# Editing a nanobody against a Pseudomonas DUF3757 protein

The target was a DUF3757 domain-containing protein from Pseudomonas.

Target sequence: MQKTLAASLAILTLALMGHAYGQDPVTIATCPAKDTITQEQMSDGGYSYKASGPAGGTWTGENEAATADYLQAVTFTSATYKDSTKAVICDYEGSGDAGIRLVLKAFQNWQAAQGTDWNGSSCENSVVNQCAFAYSTLAPAQ

Starting nanobody, numbered sequentially rather than by an antibody scheme: QVQLVESGGGLVQVGGSLRLSCVVSGSDFSSYDVGWYRQAPGKRREMVADIDSDDDTNYAGSVKGRFTISRDNAKKTSYLQMNNVKPEDTGVYYCRLRRYRTYWGQGTQVTVSS

Computed backbone of the complex, before any changes:
Amino acid sequence: MQKTLAASLAILTLALMGHAYGQDPVTIATCPAKDTITQEQMSDGGYSYKASGPAGGTWTGENEAATADYLQAVTFTSATYKDSTKAVICDYEGSGDAGIRLVLKAFQNWQAAQGTDWNGSSCENSVVNQCAFAYSTLAPAQ
Amino acid sequence: QVQLVESGGGLVQVGGSLRLSCVVSGSDFSSYDVGWYRQAPGKRREMVADIDSDDDTNYAGSVKGRFTISRDNAKKTSYLQMNNVKPEDTGVYYCRLRRYRTYWGQGTQVTVSS
């Protein structure tokens, strides 16, 4: 009786101490810096784009009208959070027709980072760090 | 060439309603994201609402619950329904169309009076 009660209390105490210290860890992330984006020519024209993302994720996008020069021509212009897909959308624009959009989905518990240019779910700035955000995890692919 | 024409702006009293329209020509429209942005005097243009090609919507915090964005792909038109308007909603409202690059309309003035 006492051994089982003591073990139960220790387990409960550890669980409560975990909850008392434990907020889920938050990670700060940004849209990828332009120089980390890679491109690949698509077979039916245009280019696909990738960059390594947080938590083993991958930022991805395509532009069927793109030429090889678009990636060099663009700068970061905005980030958007879409709650329906838990996605962050990163937009990069340049002169003429140059445009690239990268997306990574399934950010859990997304929040704007303190001291950023977020206004609700939209952030417009040319510097990725000014559109930094926090999240707890990326959900596994379903 | 892609063209965007906003309409429906004007004078509206505080607490009133107004519906803006953006008619698009020169594209298939249905594959594009559509956004509404606004610019008050002396301020940068800011996002108000957007709706993507899958009808997923996003709103600035200042307009959530008051404004509704929608699209009608058959008419190549986006709407911004503005309800319970406030003085801070005053500005020029621009339609934005984006898939690979951004296209802007010329804007329509909205003025909220007490």

All structures and binding outcomes here were predictions, with no measurements behind them.

## Trial 1

The binder received Asp33→Lys in CDR1 and Tyr59→Phe in CDR2. Asp33 had formed a salt bridge with target Arg101, while Tyr59 had no consistent contact.

The predicted interface was far less stable, so the starting nanobody remained the working design. No reliable binding arrangement emerged. Lysine probably repelled the target's arginine, although the edits were not tested separately.

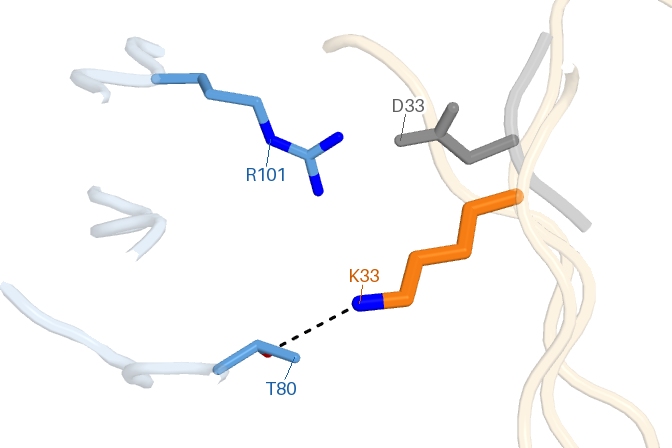
Asp33→Lys, with the old side chain gray, the new one orange, and target Thr80 and Arg101 blue. Dashes in these pictures mark polar contacts in a single prediction; some don't hold up in repeat predictions, and the text doesn't count them.

## Trial 2

The edits were Arg98→His and Tyr100→His in the binder's CDR3. Arg98 had paired with target Asp91 and Glu93 but lay near the similarly charged target Arg101. Tyr100 had rested against target Asn63 and Glu64.

The prediction was a large improvement, and this became the working design. His98 hydrogen-bonded to target Asp91 and leaned on target Arg101. His100 hydrogen-bonded to target Asn63 and Glu64 and, backbone to backbone, to target Ile100. Binder Arg101 also gained a salt bridge with target Glu93. A mostly neutral histidine at 98 may have relieved repulsion, though either edit could have contributed.

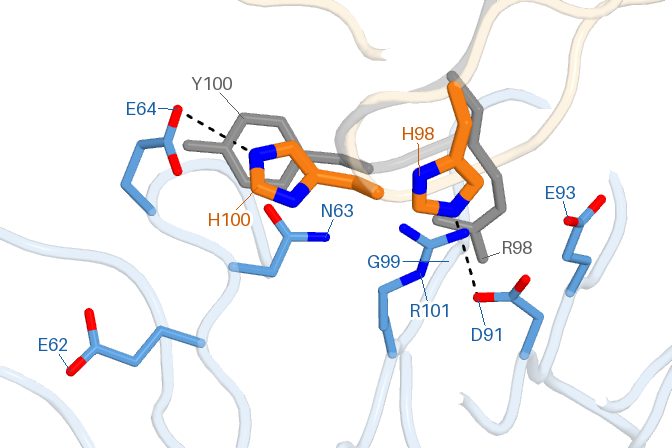
Arg98→His and Tyr100→His beside target Asn63, Glu64, Asp91 and Arg101.

## Trial 3

CDR3 received His100→Phe and Arg101→Tyr. His100 had hydrogen-bonded to target Asn63 and Glu64. Binder Arg101 had paired with target Glu93, lain against Asp97 and hydrogen-bonded to the target backbone at Gly94 and Gly96.

Predicted binding was far worse than the working design's, and both edits were dropped. The new rings touched the target, but the polar bonds at both positions disappeared. Losing the arginine's network was a plausible cause.

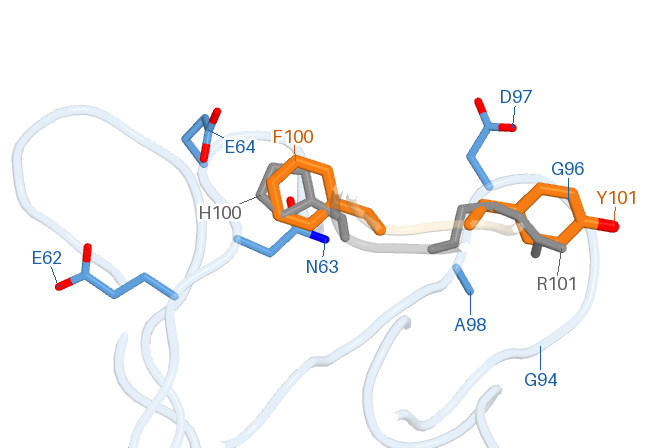
His100→Phe and Arg101→Tyr near target Asn63, Glu64, Gly96 and Asp97.

## Trial 4

This trial combined His100→Phe, Arg101→Gly and Thr102→Ser in CDR3. The histidine had contacted target Asn63 and Glu64, while the arginine and threonine had both engaged target Glu93.

The computed result was a large loss in affinity, so the working design stood. The binder shifted on the target. Ser102 kept a hydrogen bond to target Glu93, but Gly101 only grazed the surface. Removing the arginine side chain probably removed an anchor, although the other edits clouded the comparison.

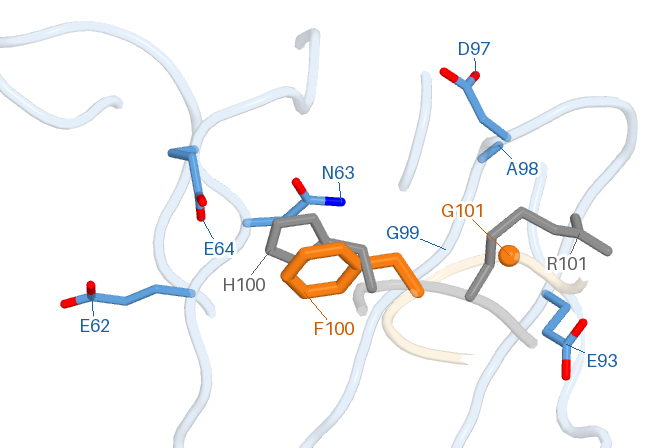
His100→Phe and Arg101→Gly with target Glu62, Asn63, Glu93 and Asp97.

## Trial 5

The binder received Arg101→Tyr alone, replacing the CDR3 residue that had held target Glu93, Gly94, Gly96 and Asp97.

Predicted binding suffered greatly, and the edit was discarded. Tyrosine lay against target Gly96 and Asp97 without the salt bridge or backbone hydrogen bonds, and binder Arg44 lost its contacts with target Asp117 and Asn119. This acidic patch apparently needed arginine's charge and multiple hydrogen-bond donors.

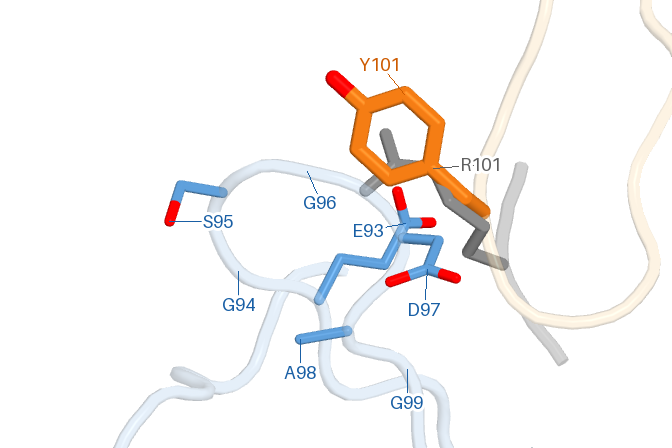
Arg101→Tyr beside the target stretch from Glu93 to Gly99.

## Trial 6

The binder edits were Asp33→Gln in CDR1, with His100→Phe and Thr102→Asn in CDR3. On the target, the aspartate had paired with Arg101, the histidine had hydrogen-bonded to Asn63 and Glu64, and the threonine to Glu93.

The variant was predicted to bind more tightly and became the working design. Asn102 hydrogen-bonded to both target Asp91 and Glu93, Phe100 settled against target Asn63, Glu64 and Ala65, and Gln33 only brushed target Arg101. Binder Tyr103 gained a hydrogen bond to target Asp97. The new contacts may have outweighed those lost, though no edit could be credited alone. Phenylalanine was evidently tolerable at 100, pointing again to binder position 101 in trials 3 and 4.

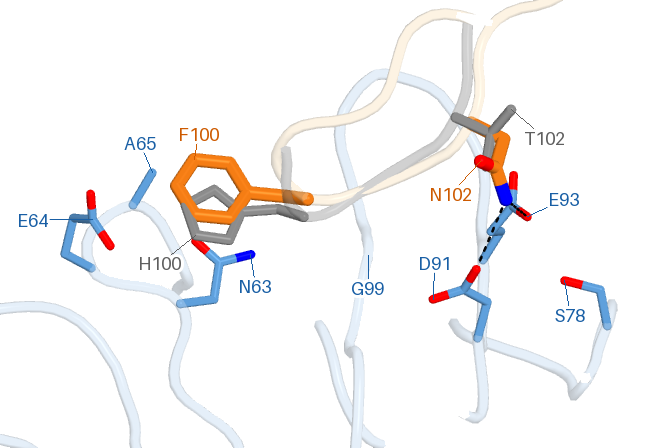
His100→Phe and Thr102→Asn with target Asn63, Glu64, Ala65, Asp91 and Glu93.

## Trial 7

CDR3 received Phe100→Arg, Arg101→Glu and Tyr103→Phe. The old residues had, respectively, covered target Asn63 to Ala65, paired with target Glu93 and hydrogen-bonded to target Asp97.

The modelled interface was much less stable, and the edits were dropped. The variant could not be placed reliably. Glutamate at 101 probably repelled the target's acids, and Phe103 lacked tyrosine's hydrogen-bonding hydroxyl.

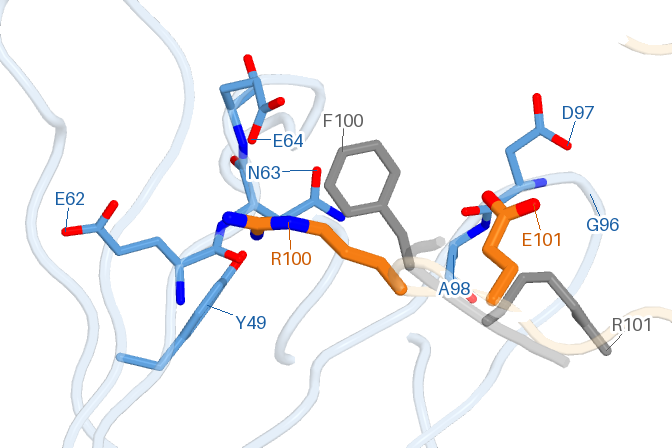
Phe100→Arg and Arg101→Glu, overlaid on the earlier design's pose, near target Asn63, Glu64 and Asp97.

## Trial 8

The CDR3 edits were Phe100→Asn and Arg101→Tyr. The phenylalanine had lain along target Asn63 to Ala65, and the arginine had held target Glu93 and the nearby backbone.

The prediction was a severe impairment, leaving the working design unchanged. No dependable complex emerged. Given trial 5, the tyrosine could have explained the loss, so little was learned about Asn100.

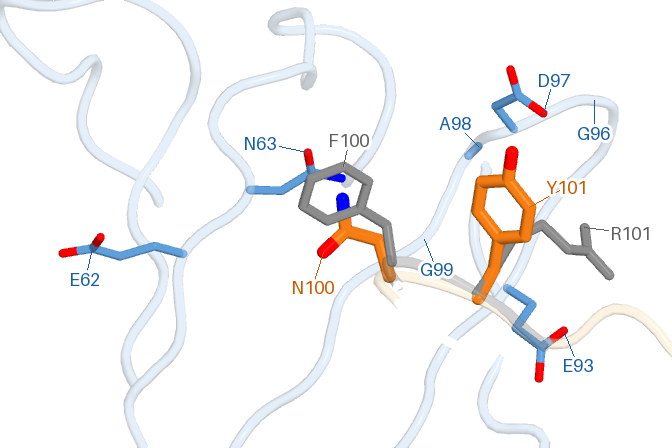
Phe100→Asn and Arg101→Tyr, superimposed on the earlier design's pose, with target Asn63, Glu93 and Asp97.

## Trial 9

The binder received Gln33→Lys in CDR1 and His98→Asp in CDR3. Both old residues had touched target Arg101, the glutamine only lightly.

Computed binding was much worse than the working design's, and neither edit was kept. The binding geometry was uncertain. As in trial 1, Lys33 may have repelled target Arg101, while Asp98 may have brought negative charge too near target Asp91.

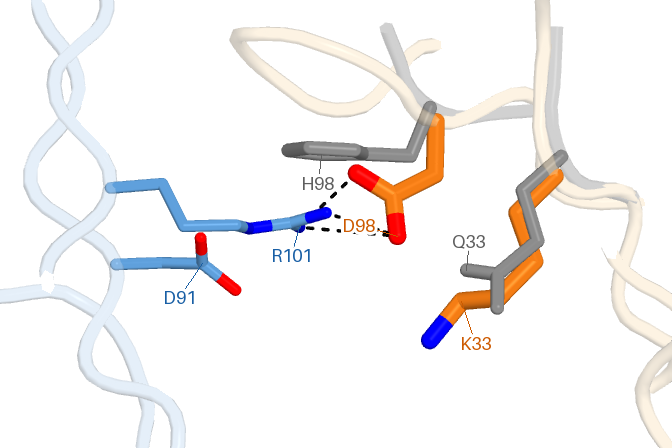
Gln33→Lys and His98→Asp beside target Asp91 and Arg101.

## Trial 10

Binder Arg101→Tyr was tried alone again, now alongside Gln33, Phe100 and Asn102. The arginine had retained its bonds to target Glu93, Gly94 and Gly96.

Expected affinity fell sharply, and the arginine stayed. This time no trustworthy placement was found, suggesting that the contacts gained in trial 6 could not compensate for its absence.

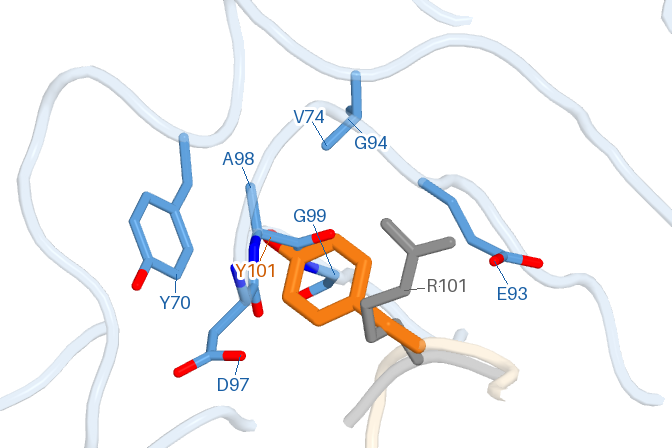
Arg101→Tyr, laid over the earlier design's pose, with target Tyr70, Glu93 and Asp97.

## Trial 11

CDR3 received Phe100→Met, Arg101→Gly and Asn102→Tyr. The phenylalanine had covered target Asn63 to Ala65, the arginine had paired with target Glu93, and the asparagine had bridged target Asp91 and Glu93.

Modelled binding suffered heavily, and the edits were discarded. New contacts could not be assigned. Glycine presumably removed the anchor, and tyrosine may have been too bulky at 102.

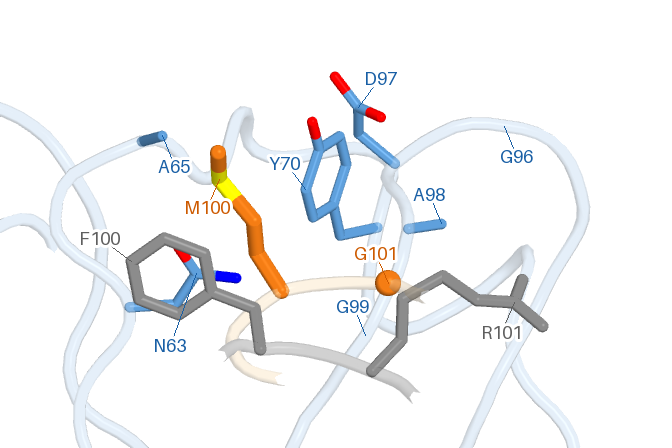
Phe100→Met and Arg101→Gly near target Asn63, Ala65, Gly96 and Asp97.

## Trial 12

The only edit was Tyr32→Ser in the binder's CDR1, where the tyrosine had made no lasting contact with the target.

The complex was predicted to hold together more tightly, and the variant became the working design. Ser32 made no lasting contact either. Elsewhere, binder Asp56 gained a salt bridge with target Lys82, while binder Arg45 lost its packing against target Glu124. The contacts did not clearly explain the gain, which may have been indirect.

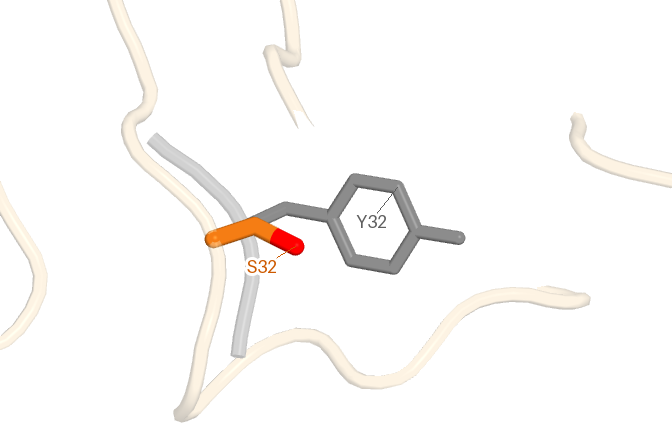
Tyr32→Ser, with no target residue near enough to be drawn.

## Trial 13

CDR3 received Arg101→Leu. The arginine had lain against target Glu93 and Asp97 while making its salt bridge and backbone hydrogen bonds.

The computed interface was far less stable, and the edit was dropped. No convincing binding mode remained. Leucine offered hydrocarbon bulk without charge or side-chain donors, suggesting that packing alone was insufficient here.

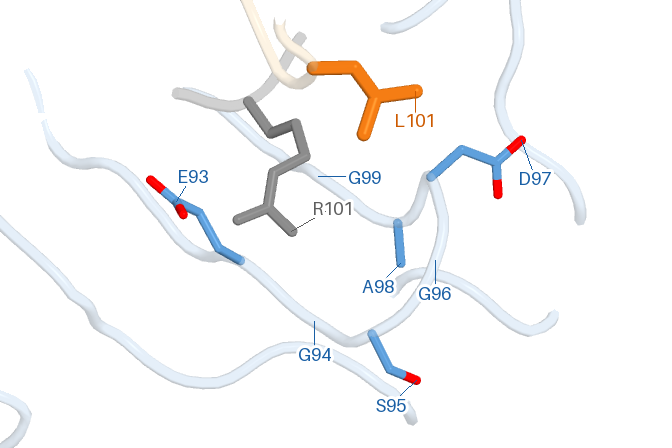
Arg101→Leu beside target Glu93, Gly94, Gly96 and Asp97.

## Trial 14

The CDR3 edits were Arg101→Gly, Asn102→Lys and Tyr103→Trp. Together, the old residues had engaged target Asp91, Glu93 and Asp97.

A large impairment was predicted, so the working design stood. The variant's position on the target was unresolved. A positive charge one residue along apparently could not replace the arginine, at least beside Trp103.

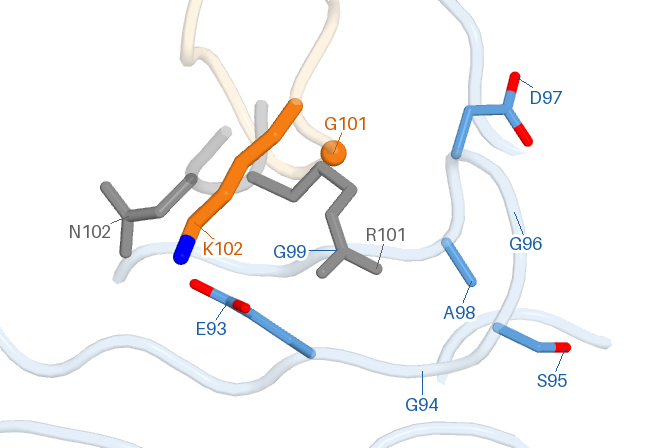
Arg101→Gly and Asn102→Lys along target Glu93 to Gly99.

## Trial 15

CDR3 received Phe100→Glu, Asn102→Gly and Tyr103→Lys. The phenylalanine had rested on target Asn63 to Ala65, the asparagine had hydrogen-bonded to target Asp91 and Glu93, and the tyrosine to target Asp97.

Predicted binding was far poorer than the working design's, and the edits were dropped. No reliable complex appeared even with binder Arg101 intact. Glu100 may have repelled target Glu64, while glycine could not supply asparagine's side-chain bonds.

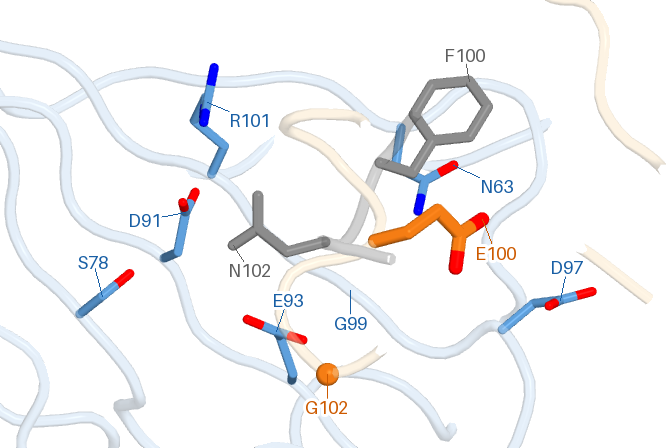
Phe100→Glu and Asn102→Gly, overlaid on the earlier design's pose, with target Asn63, Asp91 and Glu93.

## What the predictions favored

The best design came from trial 12 and was predicted to bind far better than the start. It carried Tyr32→Ser, Asp33→Gln, Arg98→His, Tyr100→Phe and Thr102→Asn.

Final sequence: QVQLVESGGGLVQVGGSLRLSCVVSGSDFSSSQVGWYRQAPGKRREMVADIDSDDDTNYAGSVKGRFTISRDNAKKTSYLQMNNVKPEDTGVYYCRLHRFRNYWGQGTQVTVSS

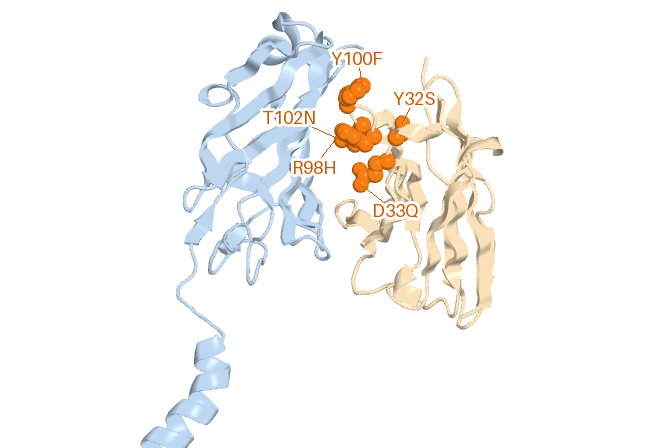
The whole final complex, with the target pale blue, the binder pale orange and side chains that differ from the start as orange spheres.

CDR3 carried much of this confidently modelled interface. The predictions most clearly favored arginine at binder position 101, where it paired with target Glu93 and bonded to the adjoining backbone. They also favored, though only within combined edits, a mostly neutral histidine at 98 against target Arg101, a ring at 100 over target Asn63 to Ala65, and hydrogen-bond donors at 102 and 103 facing target Asp91, Glu93 and Asp97.

Around this core, binder Gln33 hydrogen-bonded to target Arg101, and serine was preferred to tyrosine at 32. Binder Asp56 paired with target Lys82, while framework Arg44 and Arg45 paired with target Asp117 and Glu124.

The predictions disfavored every variant that replaced binder Arg101. Less certainly, because other edits accompanied them, they argued against lysine at binder position 33, acids at 98 or 100, and removing the hydrogen bonds made by 102 and 103.